The target was a helix-turn-helix domain-containing protein from Bacillales.

Target sequence: MLSIRLKALRTQQSKTQQEMADLLGITRQGYAKYENNLGEPDNSTLAKLADYFEVSTDYLLGRTDNPESTAMSQQESDIAFKAFNDDPELGVWYKELPKSSEDELRKLRAIWEMIKNEQKK

Starting minibinder sequence: SNMRMKILKYVEFLAIRQIRYRKKRITLTSVEIVMLEEAGKPKNAATLARTKALYAENRAILAELQEMLKGTQEMLAELQ

All structures and outcomes here came from computed predictions, not from measurements of binding.

## Mutant 1

Q18Y+L28V scored below the starting design, which remained the parent, the best design so far. Binder Q18 had hydrogen-bonded to target E104 and the backbone of S101. Tyrosine kept the E104 bond and reached L108, but lost the backbone bond. The shorter binder V28 left target A8, L9 and Q12 for P67. The whole binder also shifted, making either replacement hard to blame.

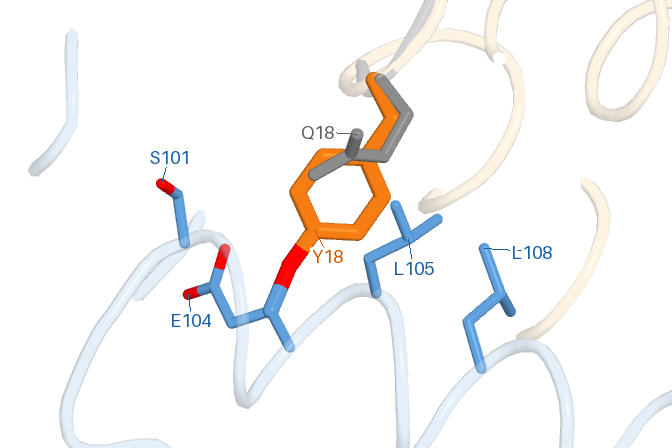
Q18Y near target S101, E104, L105 and L108, with the old binder overlaid on the new pose, the old side chain gray, the new one orange and target residues blue. Only one of the repeated predictions is pictured each time, with dashes for its possible hydrogen bonds; the text follows the consensus of the predictions, so the two can differ.

## Mutant 2

L14D+Q18E was predicted to bind more weakly than the parent. Binder L14 had rested against target E104 and L108, whereas aspartate met only L108. Binder E18 lost the glutamine's hydrogen bonds, and the salt bridge from binder R22 to target E102 disappeared. Both replacements put negative charge near target E104, so repulsion was a plausible cause.

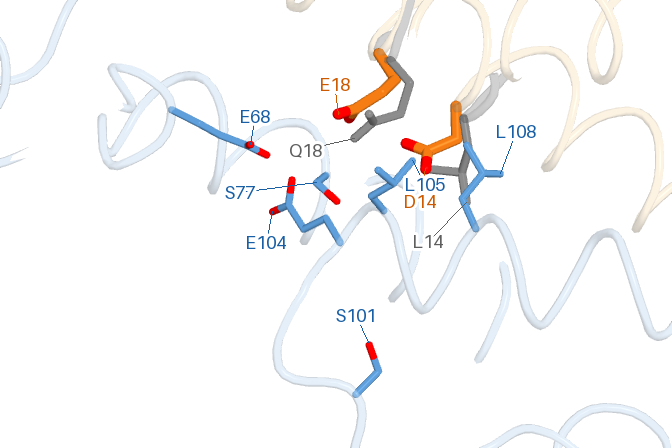
L14D+Q18E beside target S101, E104, L105 and L108.

## Mutant 3

M35K+M68I scored level with the parent and was not kept. Binder position 35 held on to target I4 but lost K7, while position 68 held W112 but lost L108. Those methionine contacts were apparently dispensable, or were offset by gains elsewhere, such as binder F13 meeting target F81.

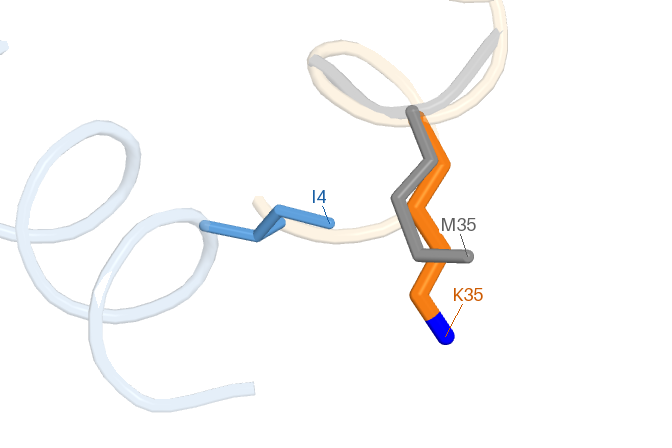
M35K beside target I4, with the old binder overlaid on the new pose.

## Mutant 4

Y21I+M35V was predicted to bind more tightly and became the parent. Binder Y21 had leaned on target S101, while the smaller isoleucine only grazed N66, E68 and S101. Binder V35 sat against target K7 and A8 instead of I4 and K7. New hydrogen bonds joined binder Q18 to the target S101 side chain, and binder R17 and K24 to the target backbone at S73 and E54. Removing bulk may have let these neighbours settle into place.

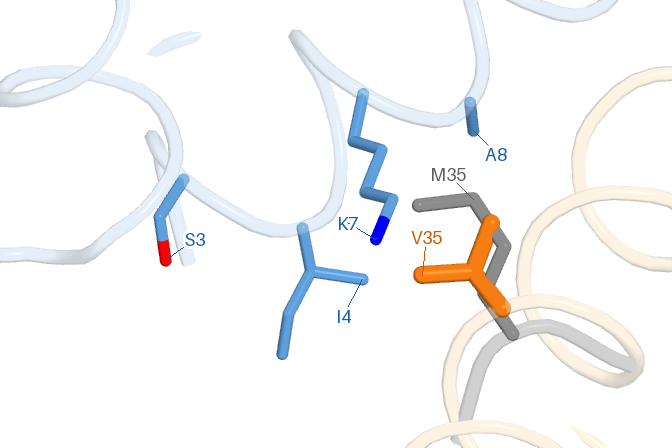
M35V among target S3, I4, K7 and A8.

## Mutant 5

R22M+L65K scored far below the parent. The complex could not be modelled reliably, leaving no new contacts to interpret. In the parent, binder R22 had formed a salt bridge with target E102, and binder L65 had lain at the edge of target L105 and L108. Losing the charge pair, placing lysine near those leucines, or both could have been responsible.

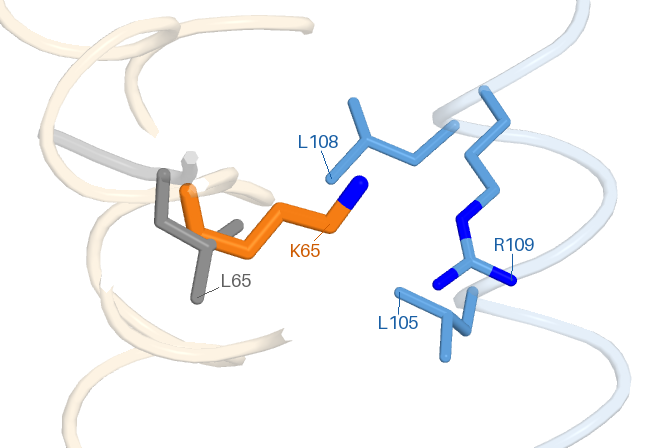
L65K with target L105, L108 and R109.

## Mutant 6

The prediction for R17Y+R22T was much weaker binding. Binder R17 had made a salt bridge to target E104 and a hydrogen bond to the S73 backbone; tyrosine merely rested on S77. Binder T22 found no stable partner in place of target E102, and binder Q18 lost its bonds to target S101. Removing both arginines probably left this acidic patch poorly matched.

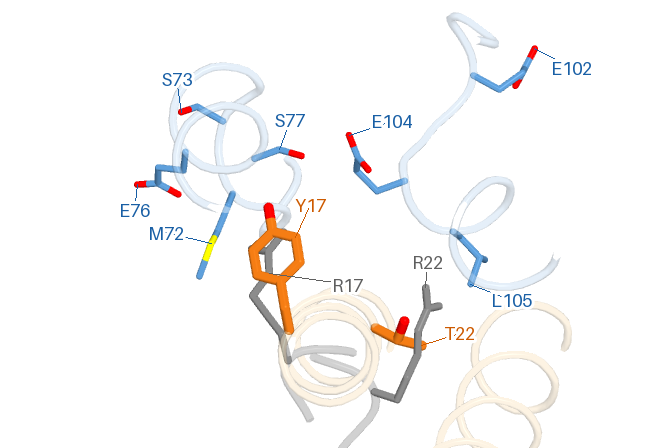
R17Y+R22T near target S73, E76, S77, E102 and E104.

## Mutant 7

R25K+T27E was predicted to be harmless, and the parent stayed. Binder K25 preserved the arginine's salt bridge to target E102 and its packing against N66 and P67, suggesting that either positive side chain served. It also hydrogen-bonded to target N66, as binder E27 did to target Q12, but binder Q18 lost its bond to the target S101 side chain.

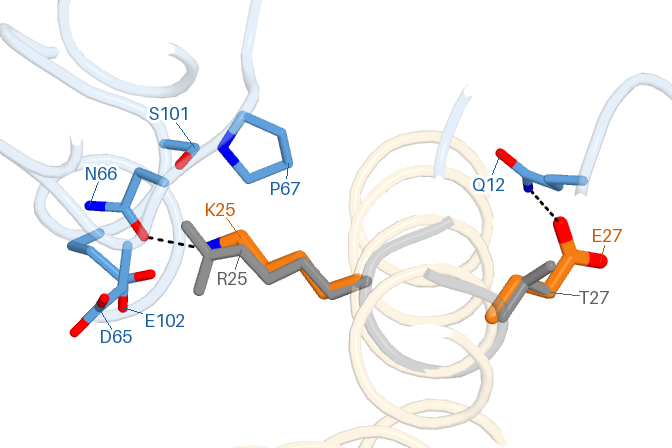
R25K+T27E with target Q12, N66, P67 and E102.

## Mutant 8

V35M+M68I made no appreciable difference to the score and was set aside. Restoring methionine at binder position 35 added target T11 to the K7 and A8 contacts, while binder I68 again kept target W112 and lost L108. This hinted that valine at 35 had not been the main source of the gain in mutant 4.

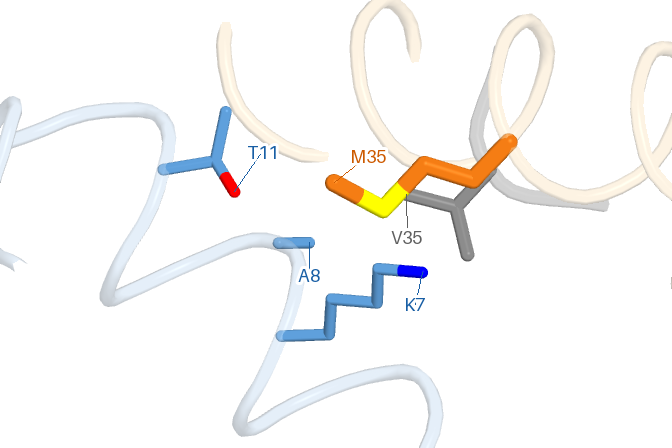
V35M beside target K7, A8 and T11.

## Mutant 9

R17Y+L54R was predicted to be harmful. Binder Y17 lay against target S73, S77 and E104, without arginine's hydrogen bond or salt bridge. Target D65 lost both its packing with binder position 54 and its salt bridge with binder R50. Both R17Y mutants had fallen, suggesting a preference for arginine, although neither tested that replacement alone.

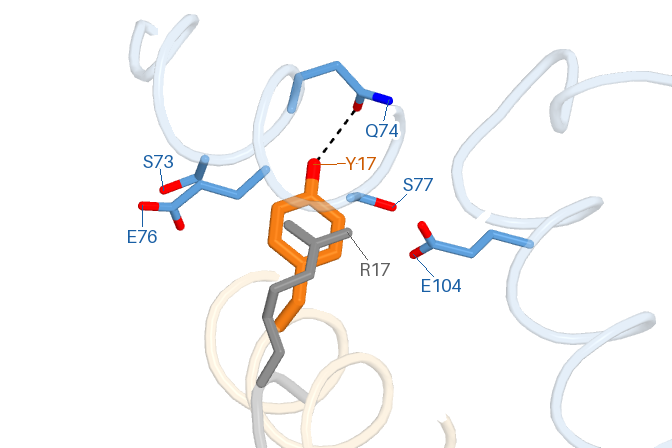
R17Y among target S73, E76, S77 and E104.

## Mutant 10

Y10F+T27K scored above the parent, and both replacements were carried forward. Binder F10 kept the contacts with target A80, F84 and I111 and added F81. Nearby, binder I7 gained target F84 and binder L14 gained target F81. A ring without tyrosine's polar hydroxyl plausibly suited this hydrophobic patch better. Binder K27 simply touched target Q12, as threonine had.

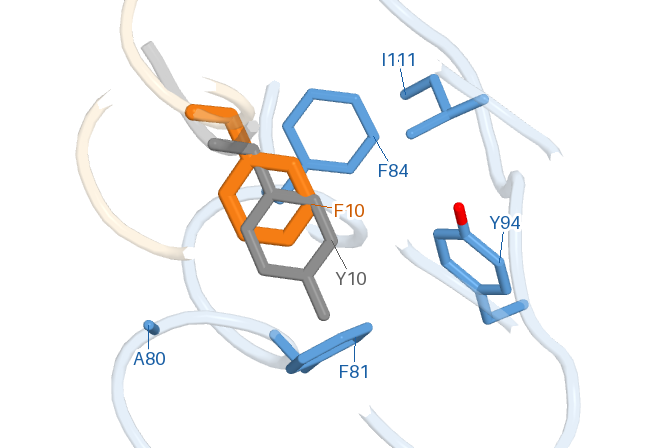
Y10F among target A80, F81, F84, Y94 and I111.

## Mutant 11

With L14P+E32H, predicted binding weakened. Binder P14 retained target F81 and E104 but lost L108. Binder H32 gave up glutamate's salt bridge to target R5, while still hydrogen-bonding to Y59 and gaining bonds to D65. Proline lacks the backbone amide hydrogen that a helix relies on, so strain in the binder's first helix was a reasonable suspect.

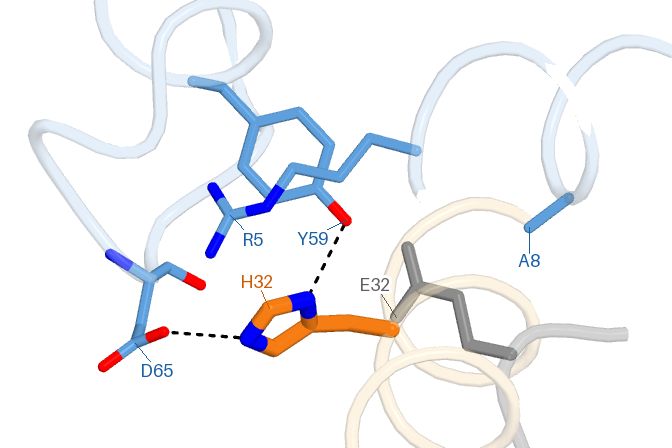
E32H near target R5, A8, Y59 and D65.

## Mutant 12

V11H+I61M scored about the same as the parent and was not adopted. Binder H11 extended valine's contacts with target L108 and I111 to W112 and I115, and binder M61 stayed on target L105. The broader contact brought no net gain, perhaps because burying a polar ring among hydrophobic residues carries a cost.

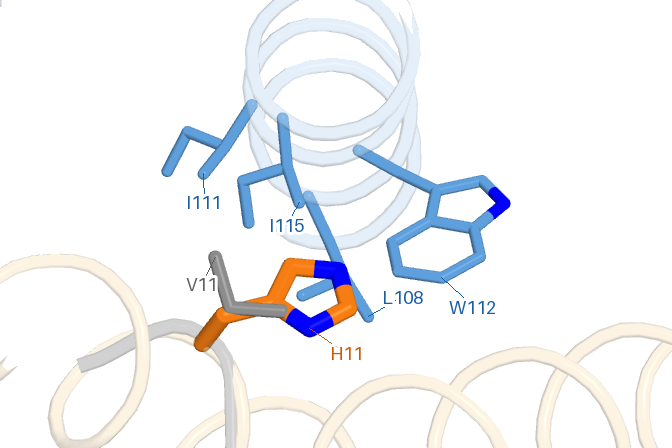
V11H against target L108, I111, W112 and I115.

## Mutant 13

R4K+N44M was predicted to be neutral, leaving the parent in place. Binder K4 kept a hydrogen bond to target Q119 but lost arginine's salt bridge to E118. On the binder's second helix, M44 settled against target I4, which asparagine had only brushed. These changes may have cancelled, or each may have mattered little.

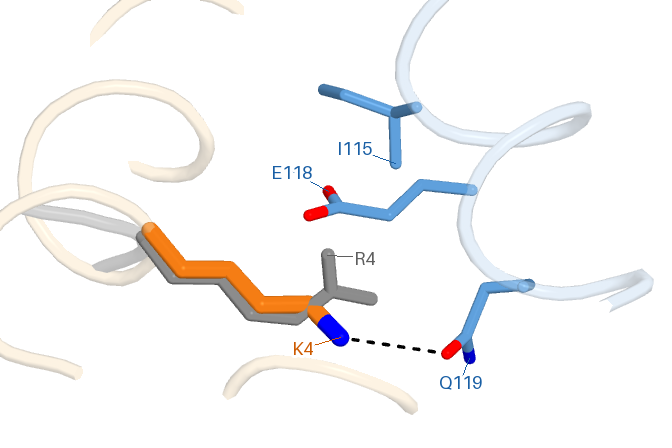
R4K beside target I115, E118 and Q119.

## Mutant 14

F10Y+V35Q scored below the parent. Binder Y10 touched the same target residues as phenylalanine, and binder Q35 even added a hydrogen bond to the target A8 backbone, so the direct contacts did not explain the drop. Elsewhere, binder L14 lost target F81, and binder N2 and K6 lost target E89. This partial reversal of mutant 10 supported phenylalanine at position 10, though glutamine could have contributed.

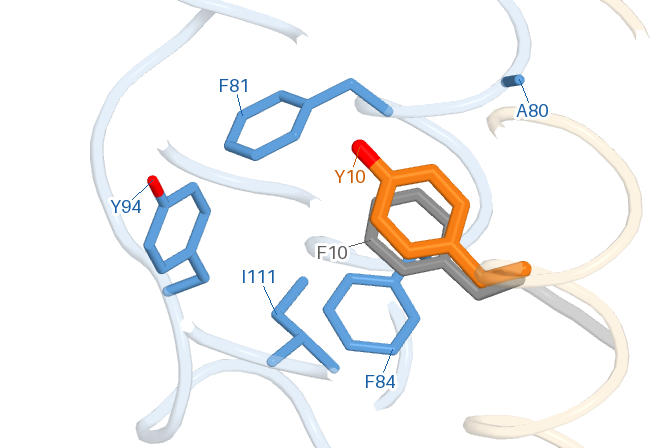
F10Y among target A80, F81, F84, Y94 and I111.

## Mutant 15

I21Y+M68I was predicted to bind more weakly. Binder position 21 moved from target E68 back to S101, and binder Q18 lost its bond to that serine's side chain. Binder I68 again lost target L108. Since M68I had appeared in two neutral mutants, tyrosine was the likelier cause, possibly by crowding the polar contacts around target S101.

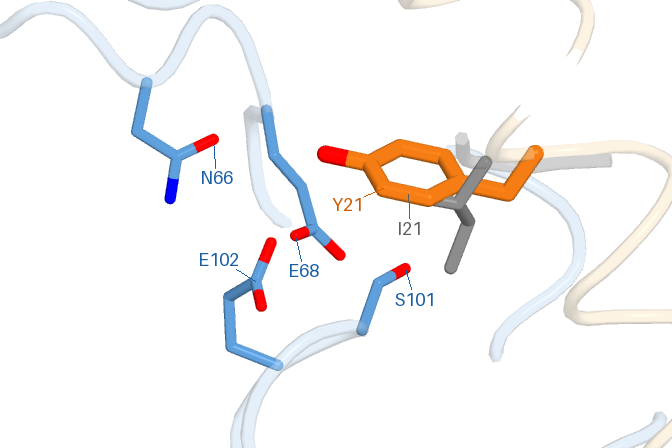
I21Y near target N66, E68, S101 and E102.

## Mutant 16

Q18Y+E32T roughly matched the parent's score and was not retained. Binder Y18 kept a hydrogen bond to target E104, exchanged L105 for L108 and lost the S101 bonds. Binder T32 gave up the links to target R5 and Y59. The contacts did not readily explain this tolerance, but neither original residue appeared essential, which cast more suspicion on L28V in mutant 1.

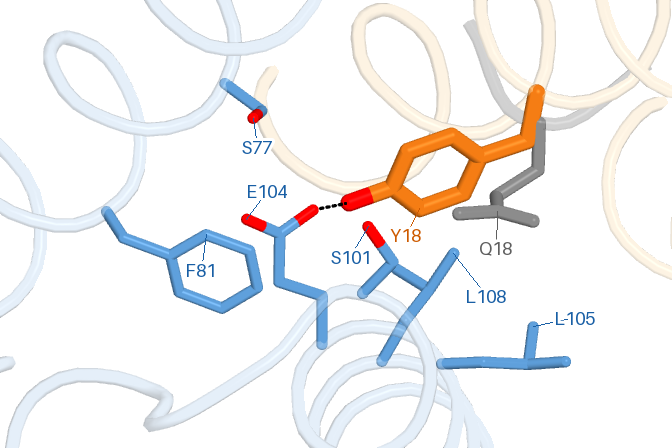
Q18Y with target S101, E104, L105 and L108.

## Mutant 17

The pair K6T+V31M was predicted to be harmless, and the parent was unchanged. Binder T6 lost lysine's salt bridges to target D87 and E89 and only skimmed D87 and L90. Binder M31 added target T11 to valine's A8 and Q12 contacts. Either those salt bridges contributed little, or the extra packing compensated.

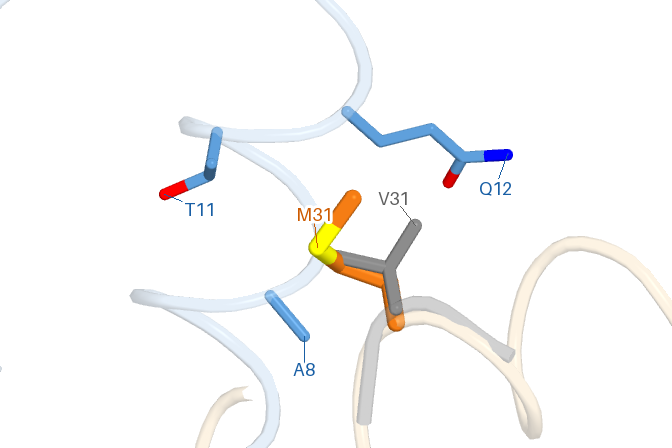
V31M beside target A8, T11 and Q12.

## Mutant 18

A15L+Q18R was predicted to be very harmful. Binder L15, like alanine, scarcely reached target L108. Binder R18 gained a salt bridge to target E104 but lost the S101 hydrogen bonds and L105 contact, while binder V11 and I7 lost target L108 and F84, respectively. The larger side chains may have disturbed the surrounding fit more than a charge pair could repay.

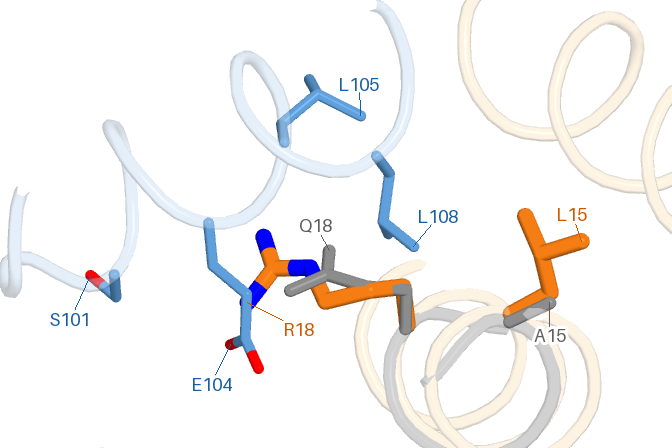
A15L+Q18R near target S101, E104, L105 and L108.

## Mutant 19

M3R+V31Y scored above the parent and replaced it. Binder R3 kept methionine's contact with target L90 and added a salt bridge to E118. Binder Y31 spread across target A8, T11 and Q12, and binder R4 gained a hydrogen bond to the target I115 backbone. Methionine at 31 had reached the same residues without a net gain, so the benefit may have come from the new charge pair, the aromatic ring or both.

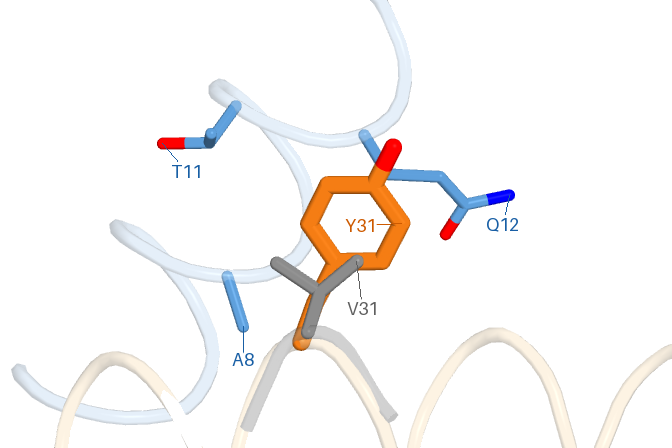
V31Y against target A8, T11 and Q12.

## The final design

Mutant 19 was the best design overall. It carried M3R+Y10F+Y21I+T27K+V31Y+M35V, scored far above the start and had a confidently predicted interface.

Final sequence: SNRRMKILKFVEFLAIRQIRIRKKRIKLTSYEIVVLEEAGKPKNAATLARTKALYAENRAILAELQEMLKGTQEMLAELQ

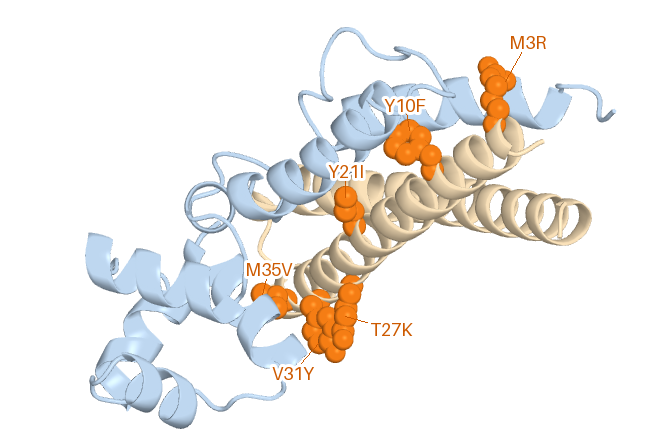
The final complex, with the target pale blue, the binder pale orange and side chains that differ from the start as orange spheres.

The predictions favored an interface carried mainly by the binder's first helix. Its hydrophobic I7, F10, V11 and L14 covered the target patch around F81, F84, L108 and I111, with phenylalanine apparently preferred to tyrosine at 10. The second helix added support, with binder I61, M68 and M75 against target L105, L108 and W112.

Beside that patch, the favored designs met target acids with positive side chains: binder R17 for target E76 and E104, binder R22 and either arginine or lysine at 25 for target E102, and binder R3 for target E118. Binder Q18 supplied hydrogen bonds to target S101 and E104, with isoleucine seemingly a better neighbour than tyrosine at 21. Farther along, binder L28, Y31 and V35 provided packing around target A8, L9 and Q12, although positions 31 and 35 accepted several side chains.

The predictions argued against acidic residues at binder positions 14 and 18, proline at 14, removing R17 or R22, and combining leucine at 15 with arginine at 18. Mutants with positive charges in place of binder L54 or L65 also scored lower. Because every mutant carried two replacements, each preference for a single position remained an inference.